# Substitutions in a nanobody against a type II secretion protein E domain

The target is a bacterial type II secretion system protein E domain-containing protein from Chloroflexi bacterium RBG_13_56_8b. The site spans several strands, their adjoining loops and neighboring helices.

Target sequence, possibly one domain of the protein: MVRRICPDCSHLIEAPVVEQIAYEKETGEKKTEFIYGTGCKSCAYTGYRGRIGIFEILTMSDTIRMMIANRVSSTEIRMQALKEGMVTMMNDGMRKVKGGITTPSEVLRNAYSTG

Starting nanobody: QVQLVESGGGSVQAGGSLRLSCAASGYTSSILFTAWFRQAPGKGDERVAVIGSSGRSTNYADSVKGRFTISQDNAKNTVYLQMNSLKPEDTALYYCASRTYGPGGLGPLNWGQGTQVTVSS

The predicted pose of the binder on its target:
């Protein structure tokens, strides 16, 4: 779960370089300005109001099923899923950043907490 | 932590100009943006202007567009609000706030104490 940007106080602001780099690394798109909530009474000056999920869905291909049956490590199974086009939690989060729904900081904080 | 101190307030006649300063100290390299707010008697806070730490991102309230300019001098860690063509309705306590960025994400707003601006007709 990541916090949603408050719609009442959102503005384009140049992001910290680490957020710019993380976004470009994940999406392939160079973007320097992102939407941030500056703070208002509606959001108790946090800049955020509400939450949204970010997701990563593993599709059970025949290859993945065989790897599970052979007790292949979760790391190797994840590598195979990525080859098969799994949308990672980081990628799903950065898509929502592109849509102005959340900030890169929210995605980075939450995606790093996943195995 | 970031600490903010405002200055430059005072009394001026309608049509006049003032320049407010917001001097930052502490972990100023962590500032993402600085904003000016104002509170007039009997009214809630109004966000007047915002500037990103690079100086390239700015935004203004409709009530001040064309009259106020936000700028910064990073060498002095200071954000300015140039207020031109002042009107009596601009009378308010003006204060700055900044939001910092760190390993845990965005921090809470850091508020200054405020500087009074009074515009007489």

Numbering runs sequentially along each chain and follows no antibody scheme. All structures and binding effects here come from computation rather than experiment.

The nanobody's first binding loop, CDR1, lies against target I13, P16, Y36 and T38. CDR2 follows the target strand from H11 to E14, while CDR3 reaches target E19 and the loop around Y45, which the framework also touches. Each mutant is compared with its parent, the best design so far, and all substitutions are in the nanobody.

## G104F and G105F

These CDR3 glycines only graze target R109 and S105, respectively. What happens when both become phenylalanine?

The mutant scores above the start and becomes the parent. F104 rests against target L108, R109 and Y112, while F105 still only grazes S105. Covering that helical surface probably helps, though neither substitution is tested alone.

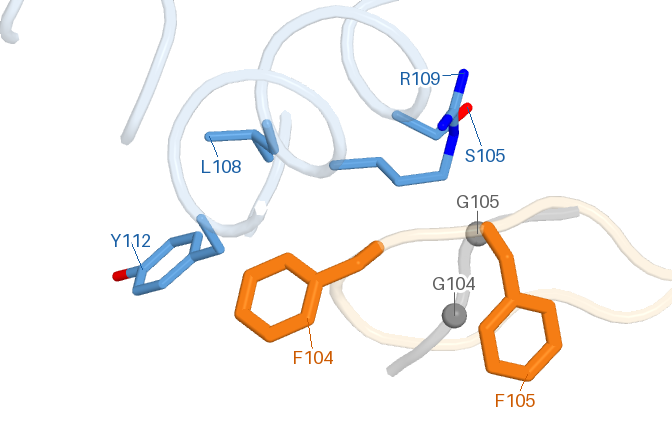
G104F and G105F beside target S105, L108, R109 and Y112, with old side chains gray, new ones orange and target residues blue. Each close-up shows one of several predicted models, with close polar atoms joined by dashes; a bond that most other predictions lack is treated as absent in the text.

## F104M and F105K

F104 covers target L108, R109 and Y112, and F105 skims target S105. How do methionine and lysine compare?

Predicted affinity decreases. M104 keeps target L108 and Y112 but loses R109, and K105 gains nothing. A flexible chain may cover the helix less fully, and lysine may be unwelcome near the positive target R109.

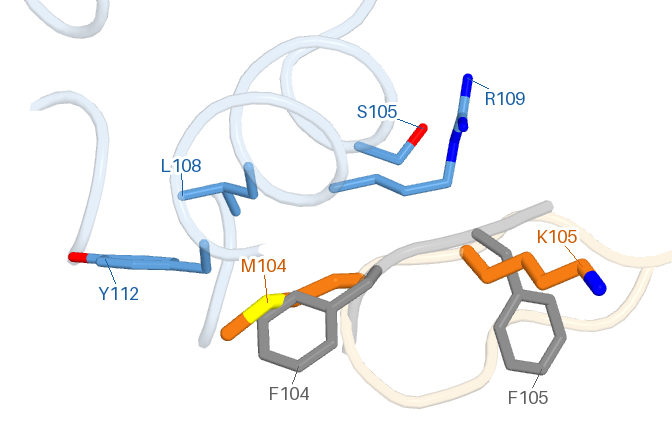
F104M and F105K with target S105, L108, R109 and Y112.

## N59Y and F104Q

In CDR2, N59 touches and hydrogen-bonds to target H11, while F104 lies on the helix around target R109. What do tyrosine and glutamine do here?

The pair is predicted to be advantageous and is carried forward. Y59 touches target H11 without the hydrogen bond, and Q104 hardly reaches the helix. F105 now covers target L108, R109 and Y112, and Y101 regains a hydrogen bond to target E19. One ring apparently can take over from its neighbor.

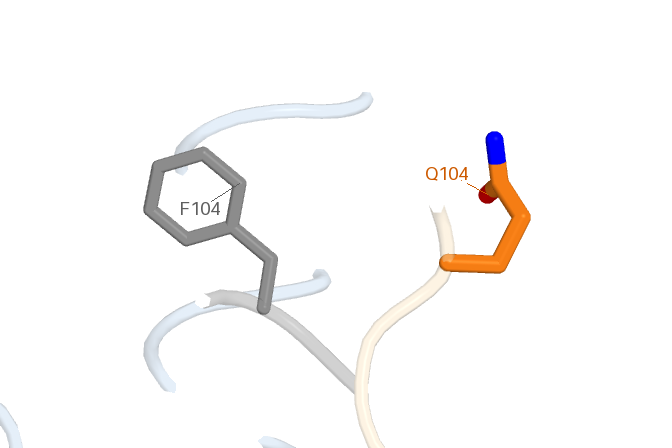
F104Q, with the old binder laid onto the new pose.

## F105Y and L106M

F105 sits on target L108, R109 and Y112, and L106 meets target Y36 and S105. How does the design respond to tyrosine and methionine?

It ranks worse than the parent. Y105 trades target Y112 for S105, and M106 trades target S105 for Y48. Losing the aromatic contact with target Y112 may contribute.

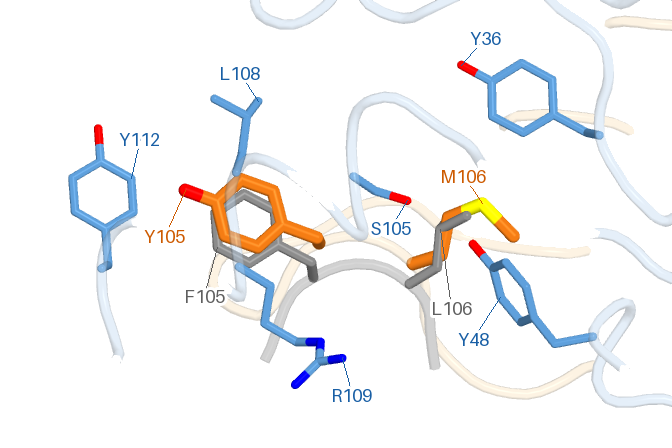
F105Y and L106M with target Y36, Y48, S105, L108, R109 and Y112.

## F33A, S54N and Y59N

F33 in CDR1 touches target I13 and T38, S54 in CDR2 hydrogen-bonds to target E14, and Y59 leans on target H11. What follows from an alanine and two asparagines?

The mutant comes out far behind in the prediction and cannot be placed reliably on the target. Removing both rings plausibly strips packing from the strand surface, but no dependable contacts confirm this.

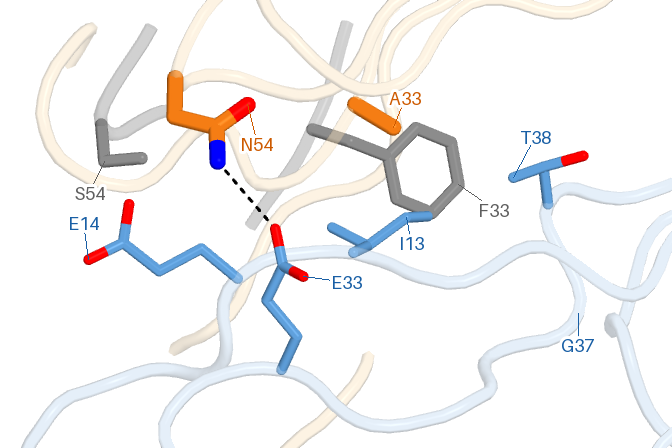
S54N and F33A with target I13, E14, E33, G37 and T38.

## L32K, Y101F and F105Y

L32 in CDR1 contacts target I13 and Y36, Y101 in CDR3 touches target P16 and hydrogen-bonds to E19, and F105 covers the helix. What if they become lysine, phenylalanine and tyrosine?

Predicted affinity decreases sharply, and the binding geometry is uncertain. A charge in a hydrophobic patch and the loss of Y101's hydroxyl are both possible causes.

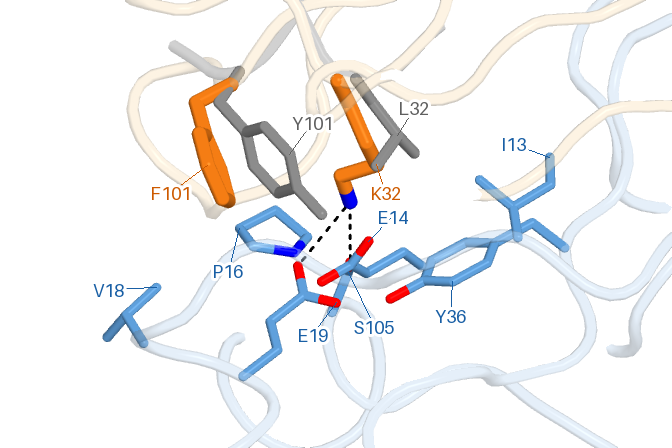
L32K and Y101F with target I13, P16, E19 and Y36 among the surrounding residues.

## S57K and R99L

S57 in CDR2 touches target I13 and hydrogen-bonds to target E33 and the E14 backbone. R99 in CDR3 bonds to the backbone of target Y45 and T46. How do lysine and leucine fare?

They score far below the parent. K57 forms a salt bridge with target E33 but gives up the serine's other contacts, L99 has no lasting partner, and Y101 loses its bond to target E19. The charge pair seemingly cannot repay the lost hydrogen bonds.

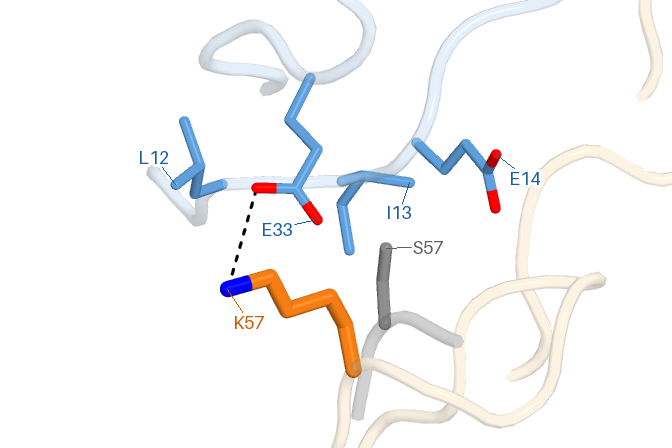
S57K with target L12, I13, E14 and E33.

## F33D, Y101I and L109S

F33 meets target I13 and T38, Y101 meets target P16 and E19, and L109 in CDR3 lies against target Y45. What is the effect of aspartate, isoleucine and serine?

The combination is predicted to be severely damaging, and no trustworthy complex emerges. Each substitution removes nonpolar surface, and burying aspartate beside target I13 would probably be costly.

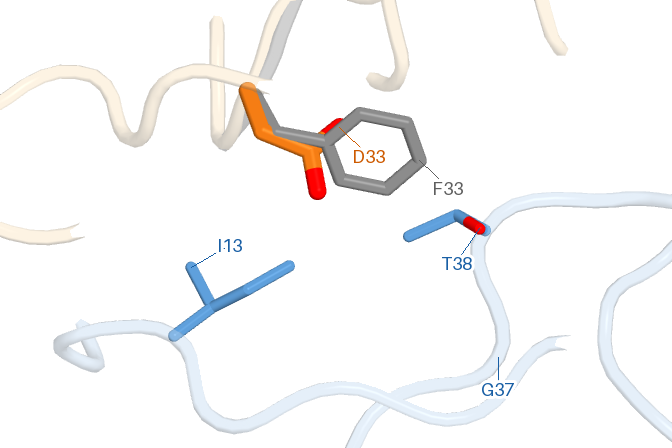
F33D laid onto the parent's pose, with target I13, G37 and T38.

## S54H, R56K and L109I

Target E14 takes a hydrogen bond from S54 and a salt bridge from R56, while L109 contacts target Y45. Where do histidine, lysine and isoleucine leave the design?

It ranks far worse. H54 touches target E14 without bonding, K56 scarcely reaches it, and I109 only brushes target T38 and Y45. Reach and shape appear to matter even when charge or hydrophobicity is conserved.

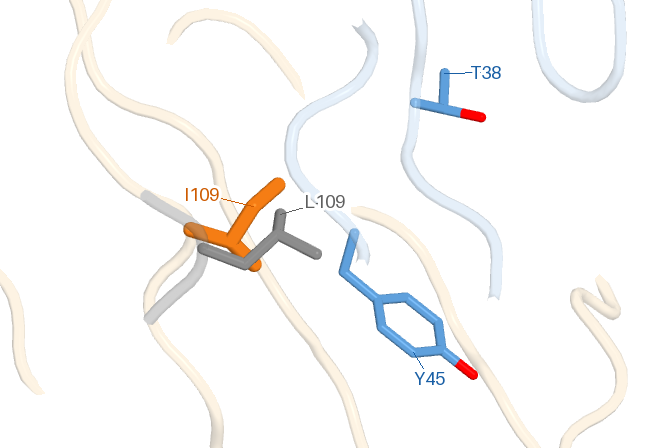
L109I with target T38 and Y45.

## L32F and Y101G

L32 rests on target I13 and Y36, and Y101 engages target P16 and E19. What comes of adding a ring at one position and removing it at the other?

Predicted affinity decreases greatly. F32 keeps the leucine's partners and adds target P16, but G101 makes no stable contact. The missing tyrosine is the likelier cause, although the substitutions are not separated.

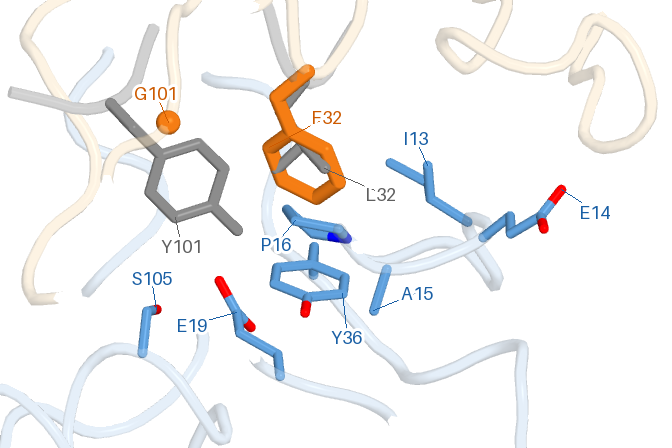
L32F and Y101G with target residues including I13, P16, E19 and Y36.

## Y59E and Y101F

Y59 lies against target H11, and Y101 touches target P16 and hydrogen-bonds to E19. How do glutamate and phenylalanine perform?

The mutant scores far below the parent. E59 still touches target H11, and F101 contacts target P16, V18 and E19 but cannot form the hydrogen bond. With packing preserved, the lost hydroxyl is a suspect, as is exchanging a ring for a charge at 59.

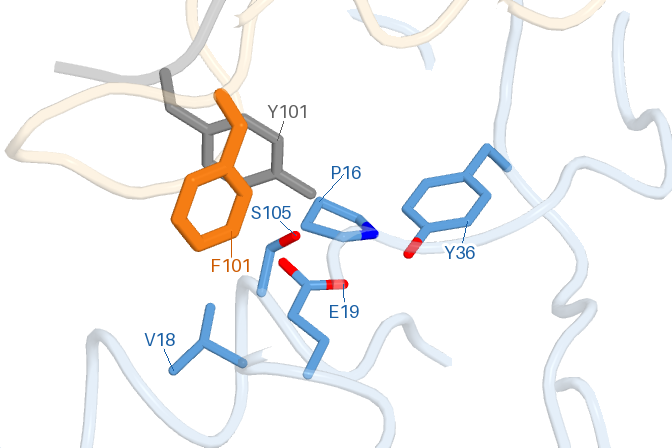
Y101F with target P16, V18, E19, Y36 and S105.

## G52Y and S54F

G52 in CDR2 just skims target I13, and S54 hydrogen-bonds to target E14. What do aromatic rings bring?

They come out behind in the prediction. Y52 lies on target H11 and I13, and F54 touches target E14 without bonding. S53 gains a bond to the target backbone, but S57 loses its hydrogen bonds and F33 leaves target I13. The added bulk probably displaces well-placed neighbors.

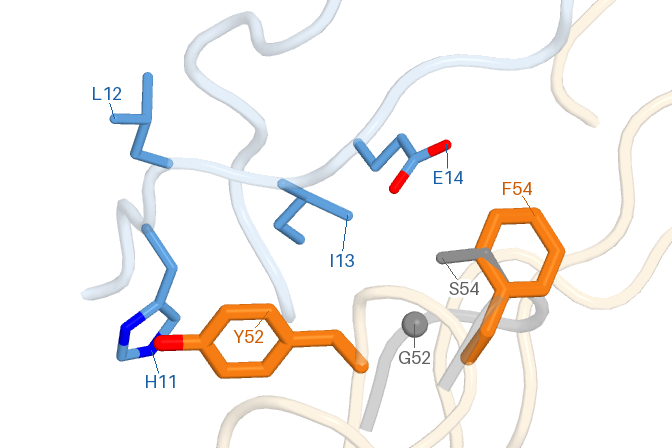
G52Y and S54F with target H11, L12, I13 and E14.

## S57F, R99L and F105R

S57 bonds to target E14 and E33, R99 bonds to target Y45 and T46, and F105 covers the helix. What happens with phenylalanine, leucine and arginine?

This mutant ranks far worse, with its position on the target unresolved. Plausibly, the nonpolar side chains cannot replace the hydrogen bonds, and target R109 may repel R105.

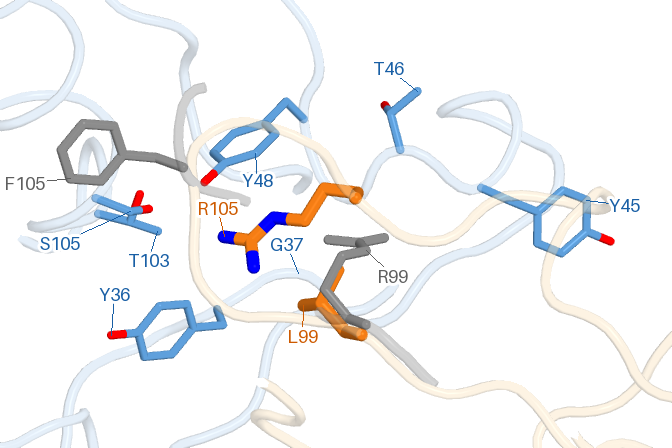
F105R and R99L laid onto the parent's pose, with target residues including Y36, Y45, T46 and S105.

## Y59N and F105G

Y59 contacts target H11, and F105 contacts target L108, R109 and Y112. What if both revert to their starting residues?

The reversion is predicted to be strongly damaging. N59 still touches target H11, but G105 only grazes target S105. With glutamine at 104, no ring remains on the helix, which may contribute alongside the loss of Y59.

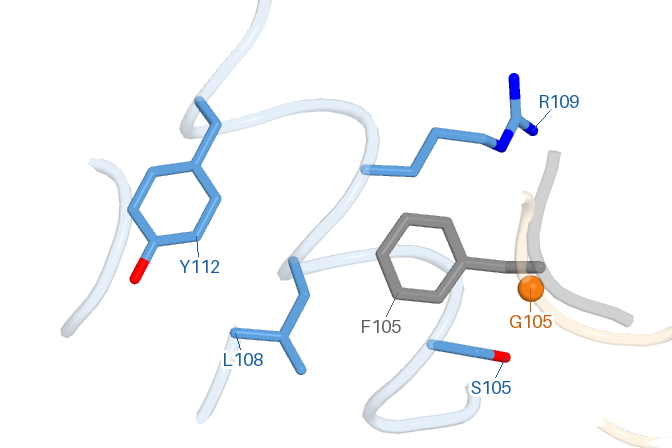
F105G with target S105, L108, R109 and Y112.

## R99K and F105G

R99 bonds to the backbone of target Y45 and T46, and F105 lies on the helix. How does glycine at 105 fare alongside lysine at 99?

Predicted affinity is about unchanged, and the parent stays. K99 keeps the bond to target T46, while G105 makes little contact. The backbones of Q104 and L106 gain hydrogen bonds to target R109 and R3, respectively, which may compensate. Losing F105 therefore does not always carry a large penalty.

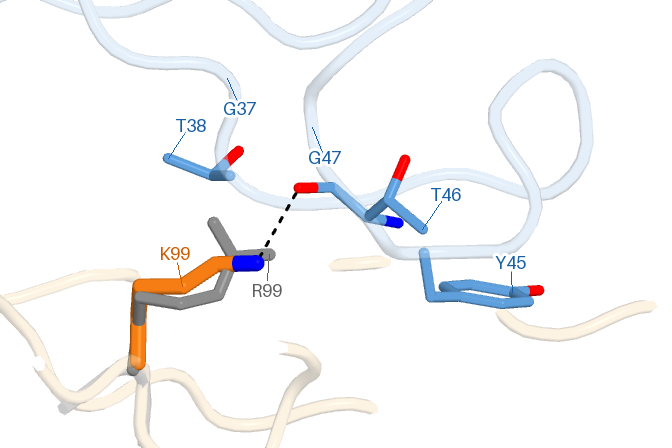
R99K with target G37, T38, Y45, T46 and G47.

## F33L and L106Y

F33 spans target I13 and T38, and L106 touches target Y36 and S105. What results from shrinking the first and enlarging the second?

The mutant comes out far behind in the prediction. L33 keeps only target T38, and Y106 moves to target R3 and Y48. L32 also leaves target I13, and hydrogen bonds to target G39 and E19 disappear, suggesting a disturbance across the interface.

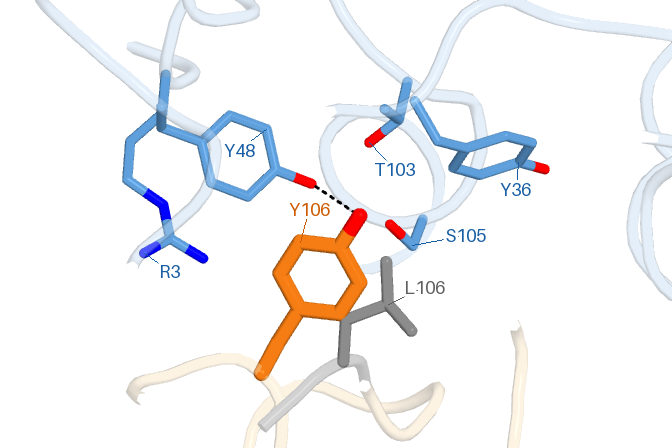
L106Y with target R3, Y36, Y48, T103 and S105.

## Y59H, P103G and Q104F

Y59 touches target H11, P103 in CDR3 has no regular partner, and Q104 hardly reaches target R109. How do histidine, glycine and phenylalanine compare?

Predicted affinity increases, and all three are kept. H59 retains target H11 and adds a hydrogen bond to the target L12 backbone. F104 covers target V18, L108, R109 and Y112, F105 now lies on target R3 and R109, and the L106 backbone bonds to target R3. G103 has no steady contact but may let the loop accommodate both rings. The individual contributions are unresolved.

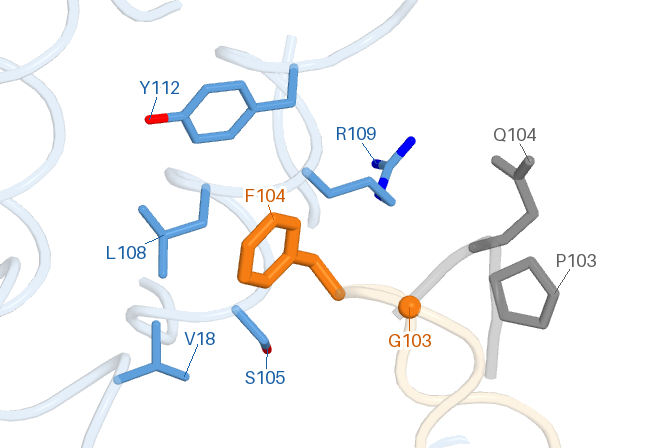
Q104F and P103G, with the old binder laid onto the new pose, beside target V18, S105, L108, R109 and Y112.

## The resulting design: N59H, P103G, G104F and G105F

This last mutant is the best overall. It ranks far better than the start, and its interface is predicted with confidence.

Final sequence: QVQLVESGGGSVQAGGSLRLSCAASGYTSSILFTAWFRQAPGKGDERVAVIGSSGRSTHYADSVKGRFTISQDNAKNTVYLQMNSLKPEDTALYYCASRTYGGFFLGPLNWGQGTQVTVSS

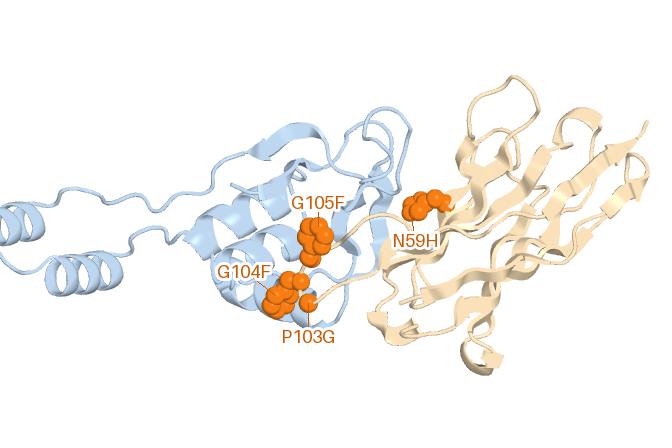
The whole final complex, with the target pale blue, the binder pale orange and side chains that differ from the start as orange spheres.

## What this target wants from a binder

The predictions favor a CDR3 phenylalanine over target L108, R109 and Y112. Either 104 or 105 can supply it, and the top design has both, preceded by G103. At binder position 59 they favor a ring against target H11, with histidine also able to bond to the neighboring backbone.

Elsewhere they favor the starting chemistry, although grouped substitutions make each preference an inference. On the binder, hydrophobic L32, F33 and L106 cover the patch of target I13, Y36 and T38, while Y101 offers a ring to target P16 and a hydroxyl to target E19. Small polar S54 and S57 and the long, positive R56 suit target E14 and E33. Position 99 appears to need a long hydrogen-bond donor, arginine or possibly lysine. L109 surrounds target Y45 together with framework F37, D45 and W111, and framework R47 bonds to target H11, T38 and G39, but these framework residues are never varied.

The predictions disfavor mutants that crowd CDR2 with bulky side chains, put charges at 32 or 33, shrink F33, replace Y101, L106 or L109, or exchange side chains that bond to the target backbone for nonpolar ones.